# Design review: a minibinder against a Pseudonocardiaceae DUF6292 protein

The surface covered by the binder combined strands, flanking helices and loops, with aromatic side chains set among many acidic ones. It belonged to a DUF6292 domain-containing protein from Pseudonocardiaceae.

Target sequence: MPVRHPHTRDAVWGHLAEVTEALGVGLESCTVDHDSPISAYVALDERLPTHPERDVALLWDEIHGWAVAIETHSGEDLIVLRYLGGETATPRPAQVARFVTAVREDDHSVGQLTPPDFGVLPALNE

Starting binder, 82 residues: GLTEEELRERARRITERFIEKYRDNGGVLPESAKQQLRNLVDEMTVEELREMVGIAADEEFDRDAYLRVHRLLRRVYRRLRQ

However plausible, all structures and binding effects here were computed, not measured. Each step applied swaps to the parent sequence, meaning the best design up to that point. Residues are the binder's unless marked as the target's.

## The fourth helix

The first step put phenylalanine in place of Tyr66 and isoleucine in place of Arg75, both in helix 4. The starting design had no reliable placement, so their contacts were unknown. Scoring against the target placed the pair below the parent sequence. The variant could not be placed either, leaving the decline unexplained.

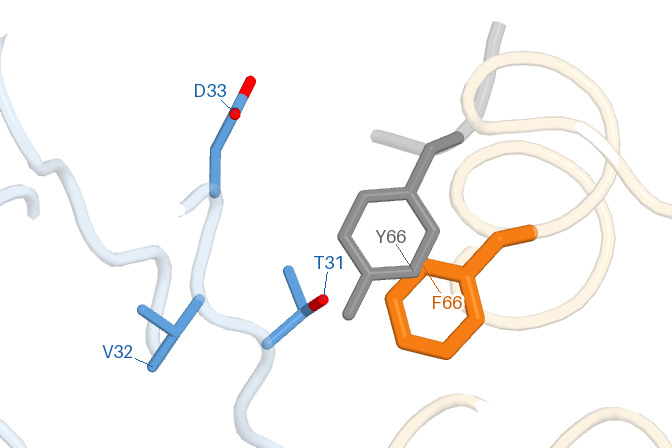
Phenylalanine in place of Tyr66 near target Thr31, Val32 and Asp33, with the old side chain gray, the new one orange and target residues blue. Here and below, any dashes link polar atoms that lie close in one sampled model; the description keeps to bonds found in a majority of the models.

Next came alanine in place of Leu40 in helix 2 and methionine in place of Arg74 in helix 4, again with no known contacts. With these swaps, predicted binding got better, and both were carried forward. The binder now had a defined position, with Met74 against target Glu28, Ser29 and Ala43, while Ala40 made no lasting contact. A flexible, uncharged side chain may have suited that patch, but neither swap was tested alone.

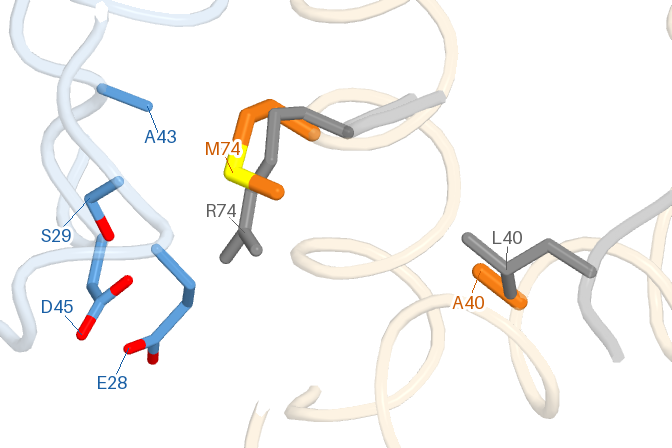
Methionine in place of Arg74 and alanine in place of Leu40, with target Glu28, Ser29, Ala43 and Asp45.

## The first helix and adjoining loop

Glutamate in place of Asn25 changed a helix 1 residue that rested on target His34 and hydrogen-bonded through its backbone to target Trp13 and His34. What this produced was far tighter predicted binding, and Glu25 joined the parent sequence. Its contacts were unchanged and did not explain the gain, although attraction to nearby target Arg9 was a possibility.

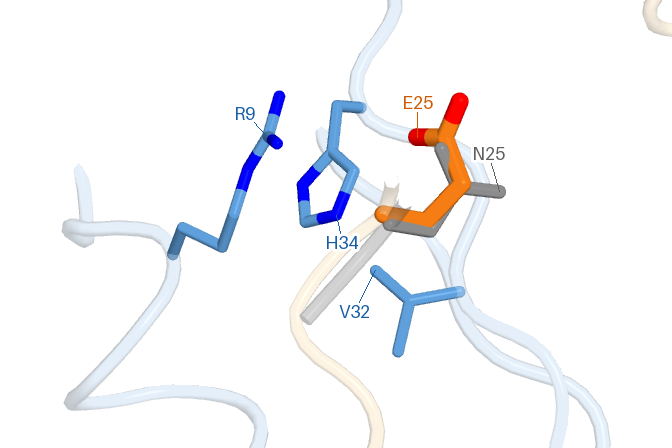
Glutamate in place of Asn25, with target Arg9, Val32 and His34.

Isoleucine in place of Phe18 and phenylalanine in place of Leu29 altered residues lying against target Thr31 and Glu28, respectively. The prediction put this pair far below the parent sequence. Phe29, in the loop, kept its partner, but Ile18 did not, and Glu25's backbone bond to target His34 and Arg63's salt bridge to target Asp35 disappeared. Isoleucine may have lacked the ring's reach, though either swap could have shifted the binder.

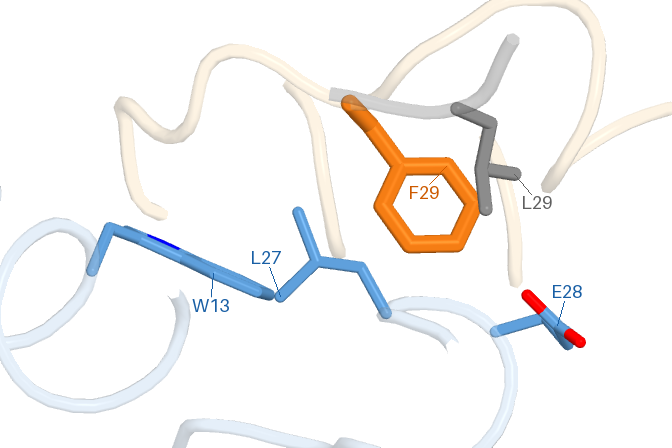
Phenylalanine in place of Leu29, with target Trp13, Leu27 and Glu28.

## Around the target's Asp33 and Asp35

The following step combined glutamine in place of Glu25, beside target His34, with lysine in place of Arg63, which packed against and salt-bridged target Asp33 and Asp35 from helix 4. Here, modelled binding got worse. Gln25 preserved its contacts, and Lys63 kept both bridges but no longer packed against target Asp35. Leu67 left target Asp33, and Arg78 lost its hydrogen bond to target Tyr41. Either glutamate's charge or arginine's broad tip may have mattered.

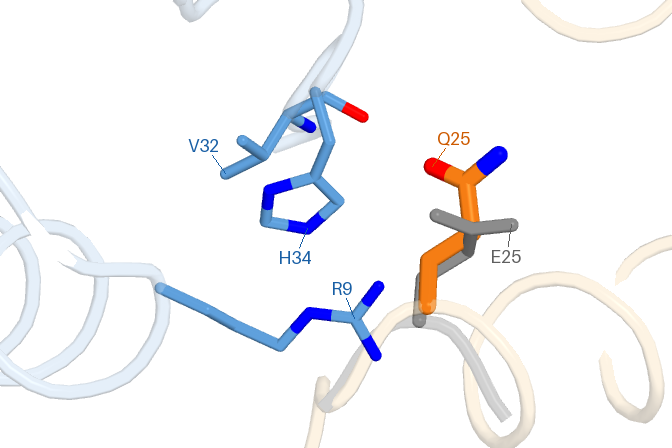
Glutamine in place of Glu25, with target Arg9, Val32 and His34.

Lysine in place of Arg63 was then paired with valine in place of Met74, which had covered target Glu28, Ser29 and Ala43. The result was far weaker predicted binding, with no trustworthy placement. Because Lys63 had been compatible with a defined complex before, suspicion fell on valine, which is short, branched and less suited to helices.

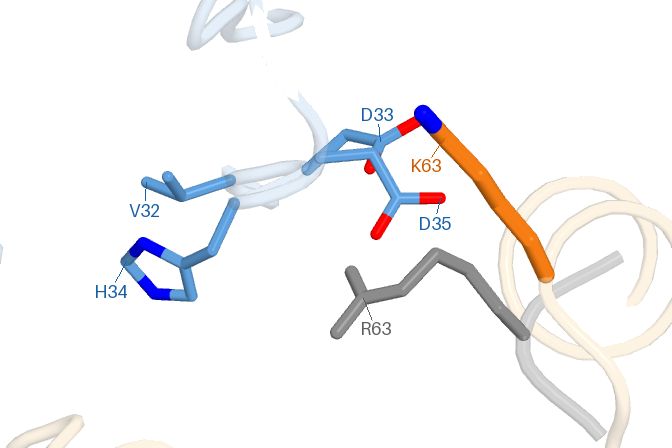
Lysine in place of Arg63, overlaid on the earlier design's pose, with target Asp33 and Asp35.

Tyrosine in place of Arg63, the aspartates' partner, came with glutamate in place of Arg71, which lay against target Tyr41 and Leu78. Scoring placed the variant far below the parent sequence. No dependable complex emerged; removing two positive charges and adding a negative one probably suited this acidic surface poorly.

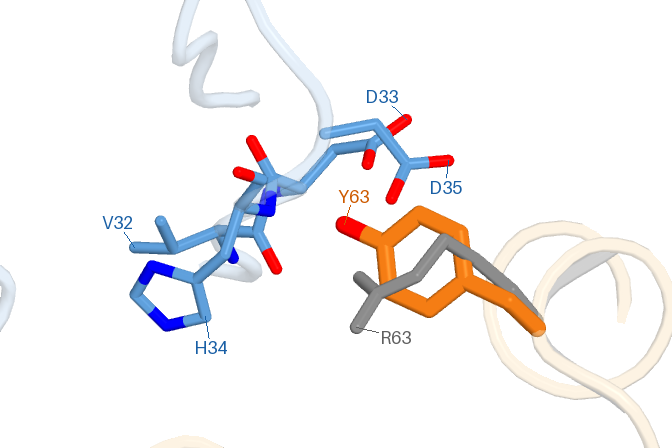
Tyrosine in place of Arg63, overlaid on the earlier design's pose, with target Asp33, His34 and Asp35.

## Along the arginine-bearing face

Another step used glutamine in place of Glu25, at target His34, and methionine in place of Arg71, at target Tyr41 and Leu78. When it came to this pair, computed binding got much worse. The binder's position became uncertain. Both swaps kept a long side chain while removing its charge, suggesting that length was insufficient at one or both sites.

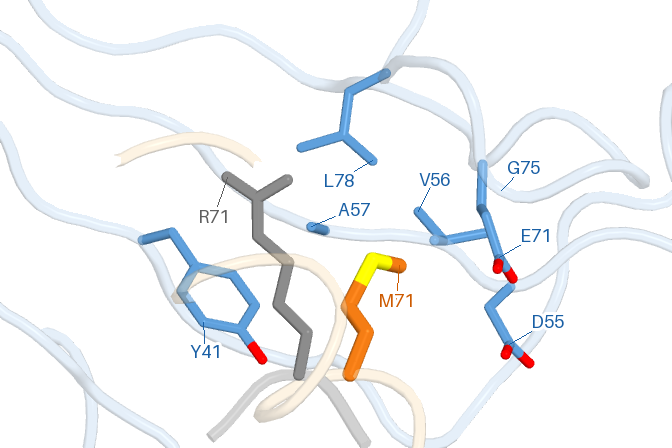
Methionine in place of Arg71, with target Tyr41, Asp55, Glu71 and Leu78.

Alanine in place of Arg75 shortened a side chain that only grazed target Asp55, His73 and Ser74. What it produced was weaker predicted binding. Ala75 still brushed target Asp55. Such light contacts explained little, but arginine may have supplied longer-range attraction.

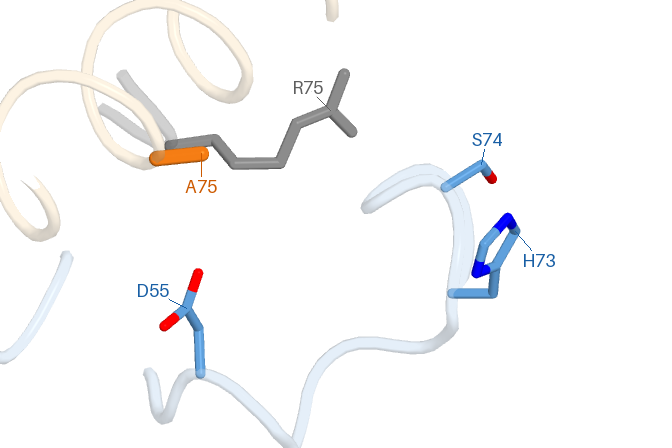
Alanine in place of Arg75, with target Asp55, His73 and Ser74.

Threonine in place of Leu29, which touched target Glu28, accompanied leucine in place of Arg63, which bridged the target aspartates. The calculation ranked this far below the parent sequence and gave no reliable arrangement. Leucine's inability to form salt bridges was a likely cause, though the smaller, polar loop residue could have contributed.

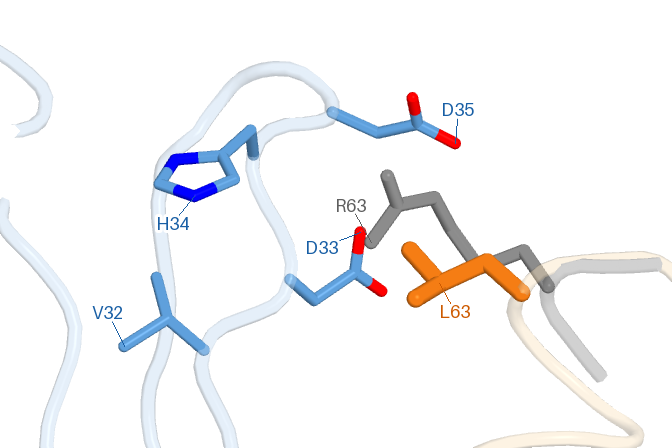
Leucine in place of Arg63, overlaid on the earlier design's pose, with target Asp33 and Asp35.

## The target's Trp13 and the interface rim

Lysine in place of Tyr22 was tried with aspartate in place of Glu25, the neighbour of target His34. Tyr22 had leaned on target Trp13 and hydrogen-bonded to the backbone of target Leu27 and Cys30. With these swaps, predicted binding got far worse. Asp25 retained its contacts, but Lys22 lost the bond to target Leu27, and Phe18, Leu67 and Arg78 each lost a contact while others formed. The rigid tyrosine ring may have held helix 1 in register, although shortening residue 25 could also have hurt.

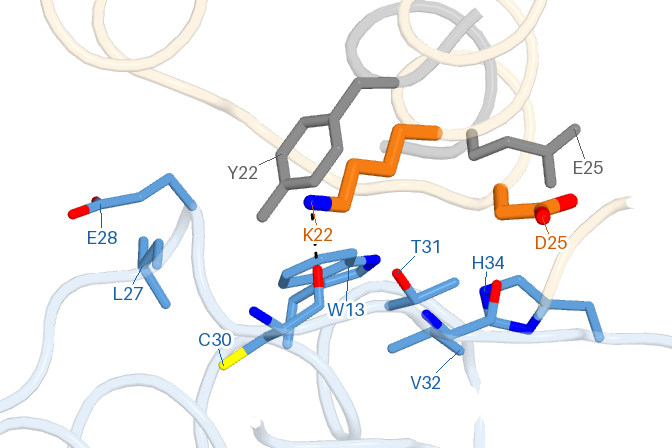
Lysine in place of Tyr22 and aspartate in place of Glu25, with target Trp13, Leu27, Cys30 and His34.

The next step put glutamate in place of Asp24, whose backbone bonded to target Arg9, and arginine in place of Glu51, a helix 3 residue without a stable partner. This produced tighter predicted binding, and both swaps entered the parent sequence. Glu24 only skimmed target Arg9, while Arg51 hydrogen-bonded to the backbone of target Ser74. That bond and a charge reversal near target Glu76 were plausible reasons, but the swaps were not separated.

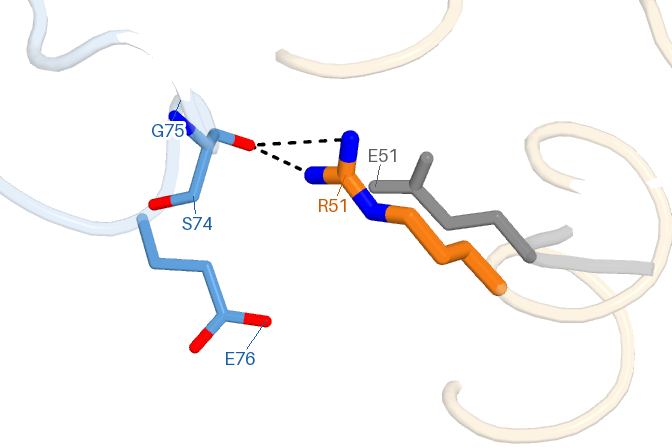
Arginine in place of Glu51, with target Ser74, Gly75 and Glu76.

Glutamate in place of Ser32 changed a helix 2 position with no persistent target contact. Scoring placed it about level with the parent sequence, which was retained. Glu32 found no partner either, presumably lying too far away to matter.

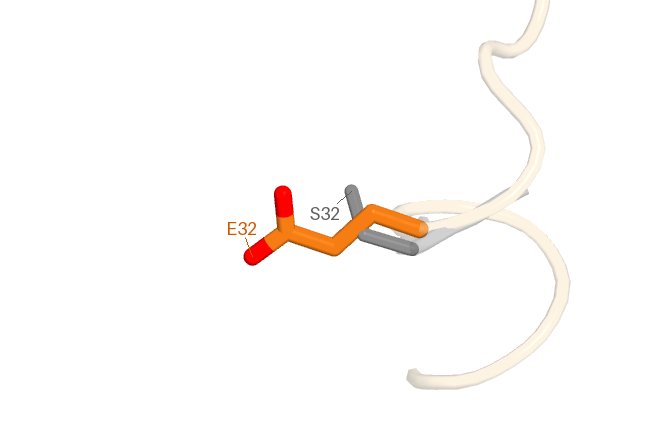
Glutamate in place of Ser32, with no target residue close enough to draw.

## The target's Leu27 to Thr31 segment

Glutamine in place of Tyr22, the partner of target Trp13, Leu27 and Cys30, came with arginine in place of Gly54, which made no regular contact from helix 3. For this pair, modelled binding got much worse. Arg54 stayed unengaged, and Gln22 lacked the bond to target Leu27. Leu29 slid from target Glu28 to target Leu27, and Arg63 lost its bridge to target Asp35. This again suggested a positioning role for tyrosine, without excluding strain from Arg54.

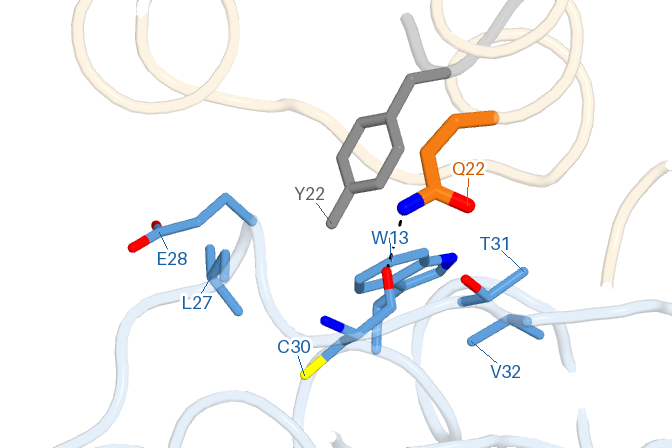
Glutamine in place of Tyr22, with target Trp13, Leu27 and Cys30.

Phenylalanine in place of His70 changed a helix 4 residue that sat against target Ser29, Cys30, Thr31 and Tyr41 and hydrogen-bonded to target Thr31 and the backbone of target Glu28. What the swap produced was far weaker predicted binding. Phe70 kept the packing but neither bond, and contacts made by Phe18, Ala33 and Arg63 were lost. The site apparently needed histidine's polar nitrogens as well as a ring.

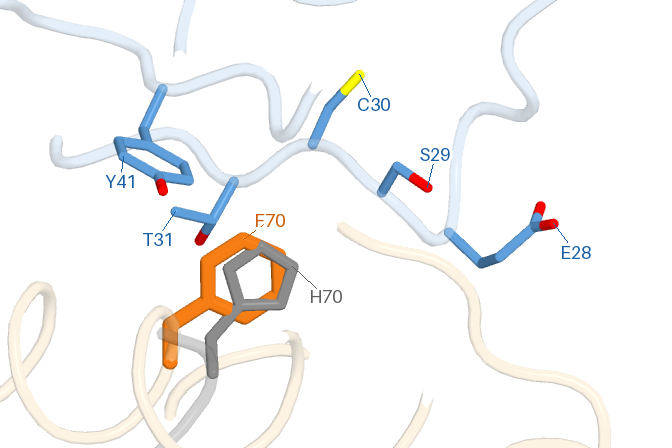
Phenylalanine in place of His70, with target Glu28, Ser29, Cys30, Thr31 and Tyr41.

Alanine in place of Leu67, which touched target Asp33, was combined with proline in place of Met74, at target Glu28, Ser29 and Ala43. The prediction placed them far below the parent sequence, with no credible bound position. Proline probably disrupted helix 4, and alanine offered less packing surface.

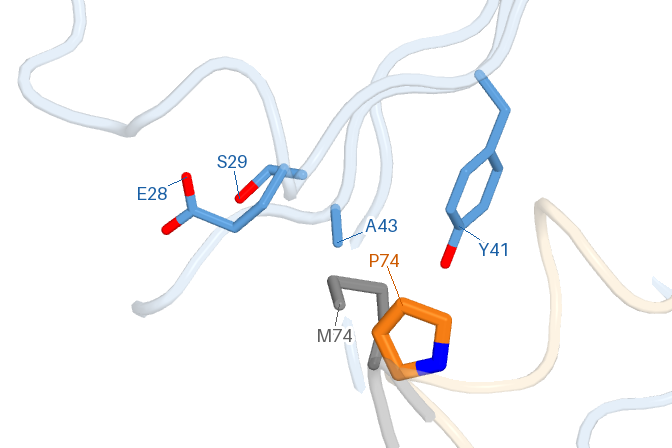
Proline in place of Met74, overlaid on the earlier design's pose, with target Glu28, Ser29, Tyr41 and Ala43.

Serine in place of Thr3, a loop residue without a steady partner, accompanied glutamine in place of Tyr22, at target Trp13, Leu27 and Cys30. Here, computed binding got far worse. Ser3 remained unengaged, while Gln22 again missed target Leu27 and Leu29 shifted as before. The repetition pointed to the loss of tyrosine as the likely cause.

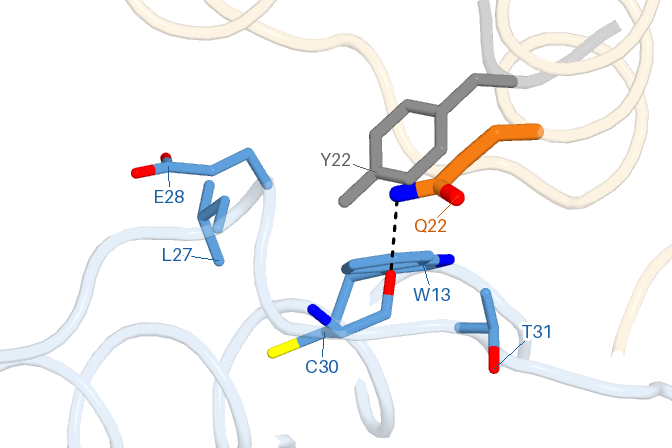
Glutamine in place of Tyr22, with target Trp13, Leu27, Glu28 and Cys30.

## The whole interface

The best design carried Glu24, Glu25, Ala40, Arg51 and Met74. It was predicted to bind far better than the start, through a confidently modelled interface.

Final sequence: GLTEEELRERARRITERFIEKYREEGGVLPESAKQQLRNAVDEMTVEELRRMVGIAADEEFDRDAYLRVHRLLMRVYRRLRQ

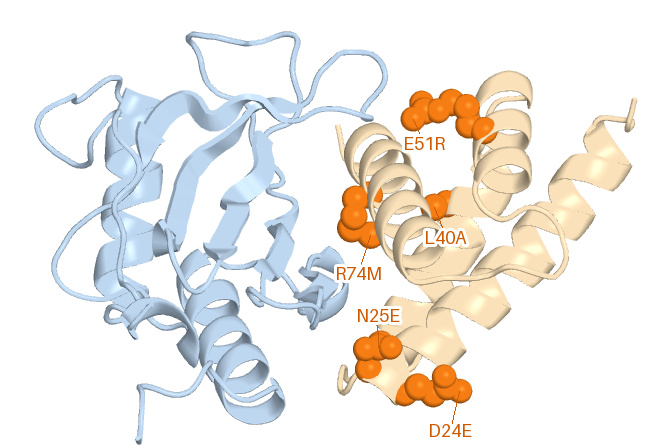
The final complex, with the target pale blue, the binder pale orange and side chains that differ from the start as orange spheres.

The predictions favored a positively charged helix 4 facing the target's acids: Arg63 at target Asp33 and Asp35, Arg68 at target Glu76, Arg78 at target Asp55 and Glu71, and Arg81 at target Asp45, although the last three were never varied. Arg71 lay on target Tyr41, while Arg75 and Arg51 bonded to the backbone of the target's Thr72 to Ser74 loop.

Along the target's Leu27 to Thr31 segment, they favored rings able to hydrogen-bond, Tyr22 and His70, surrounded by nonpolar packing from Phe18, Leu29 and Met74, with glutamate at position 25 nearby. They disfavored phenylalanine at 70 and alanine at 75. On the less direct evidence of paired swaps, they also argued against flexible polar residues at 22, removing the positive charge at 63 or 71, and valine or proline at 74.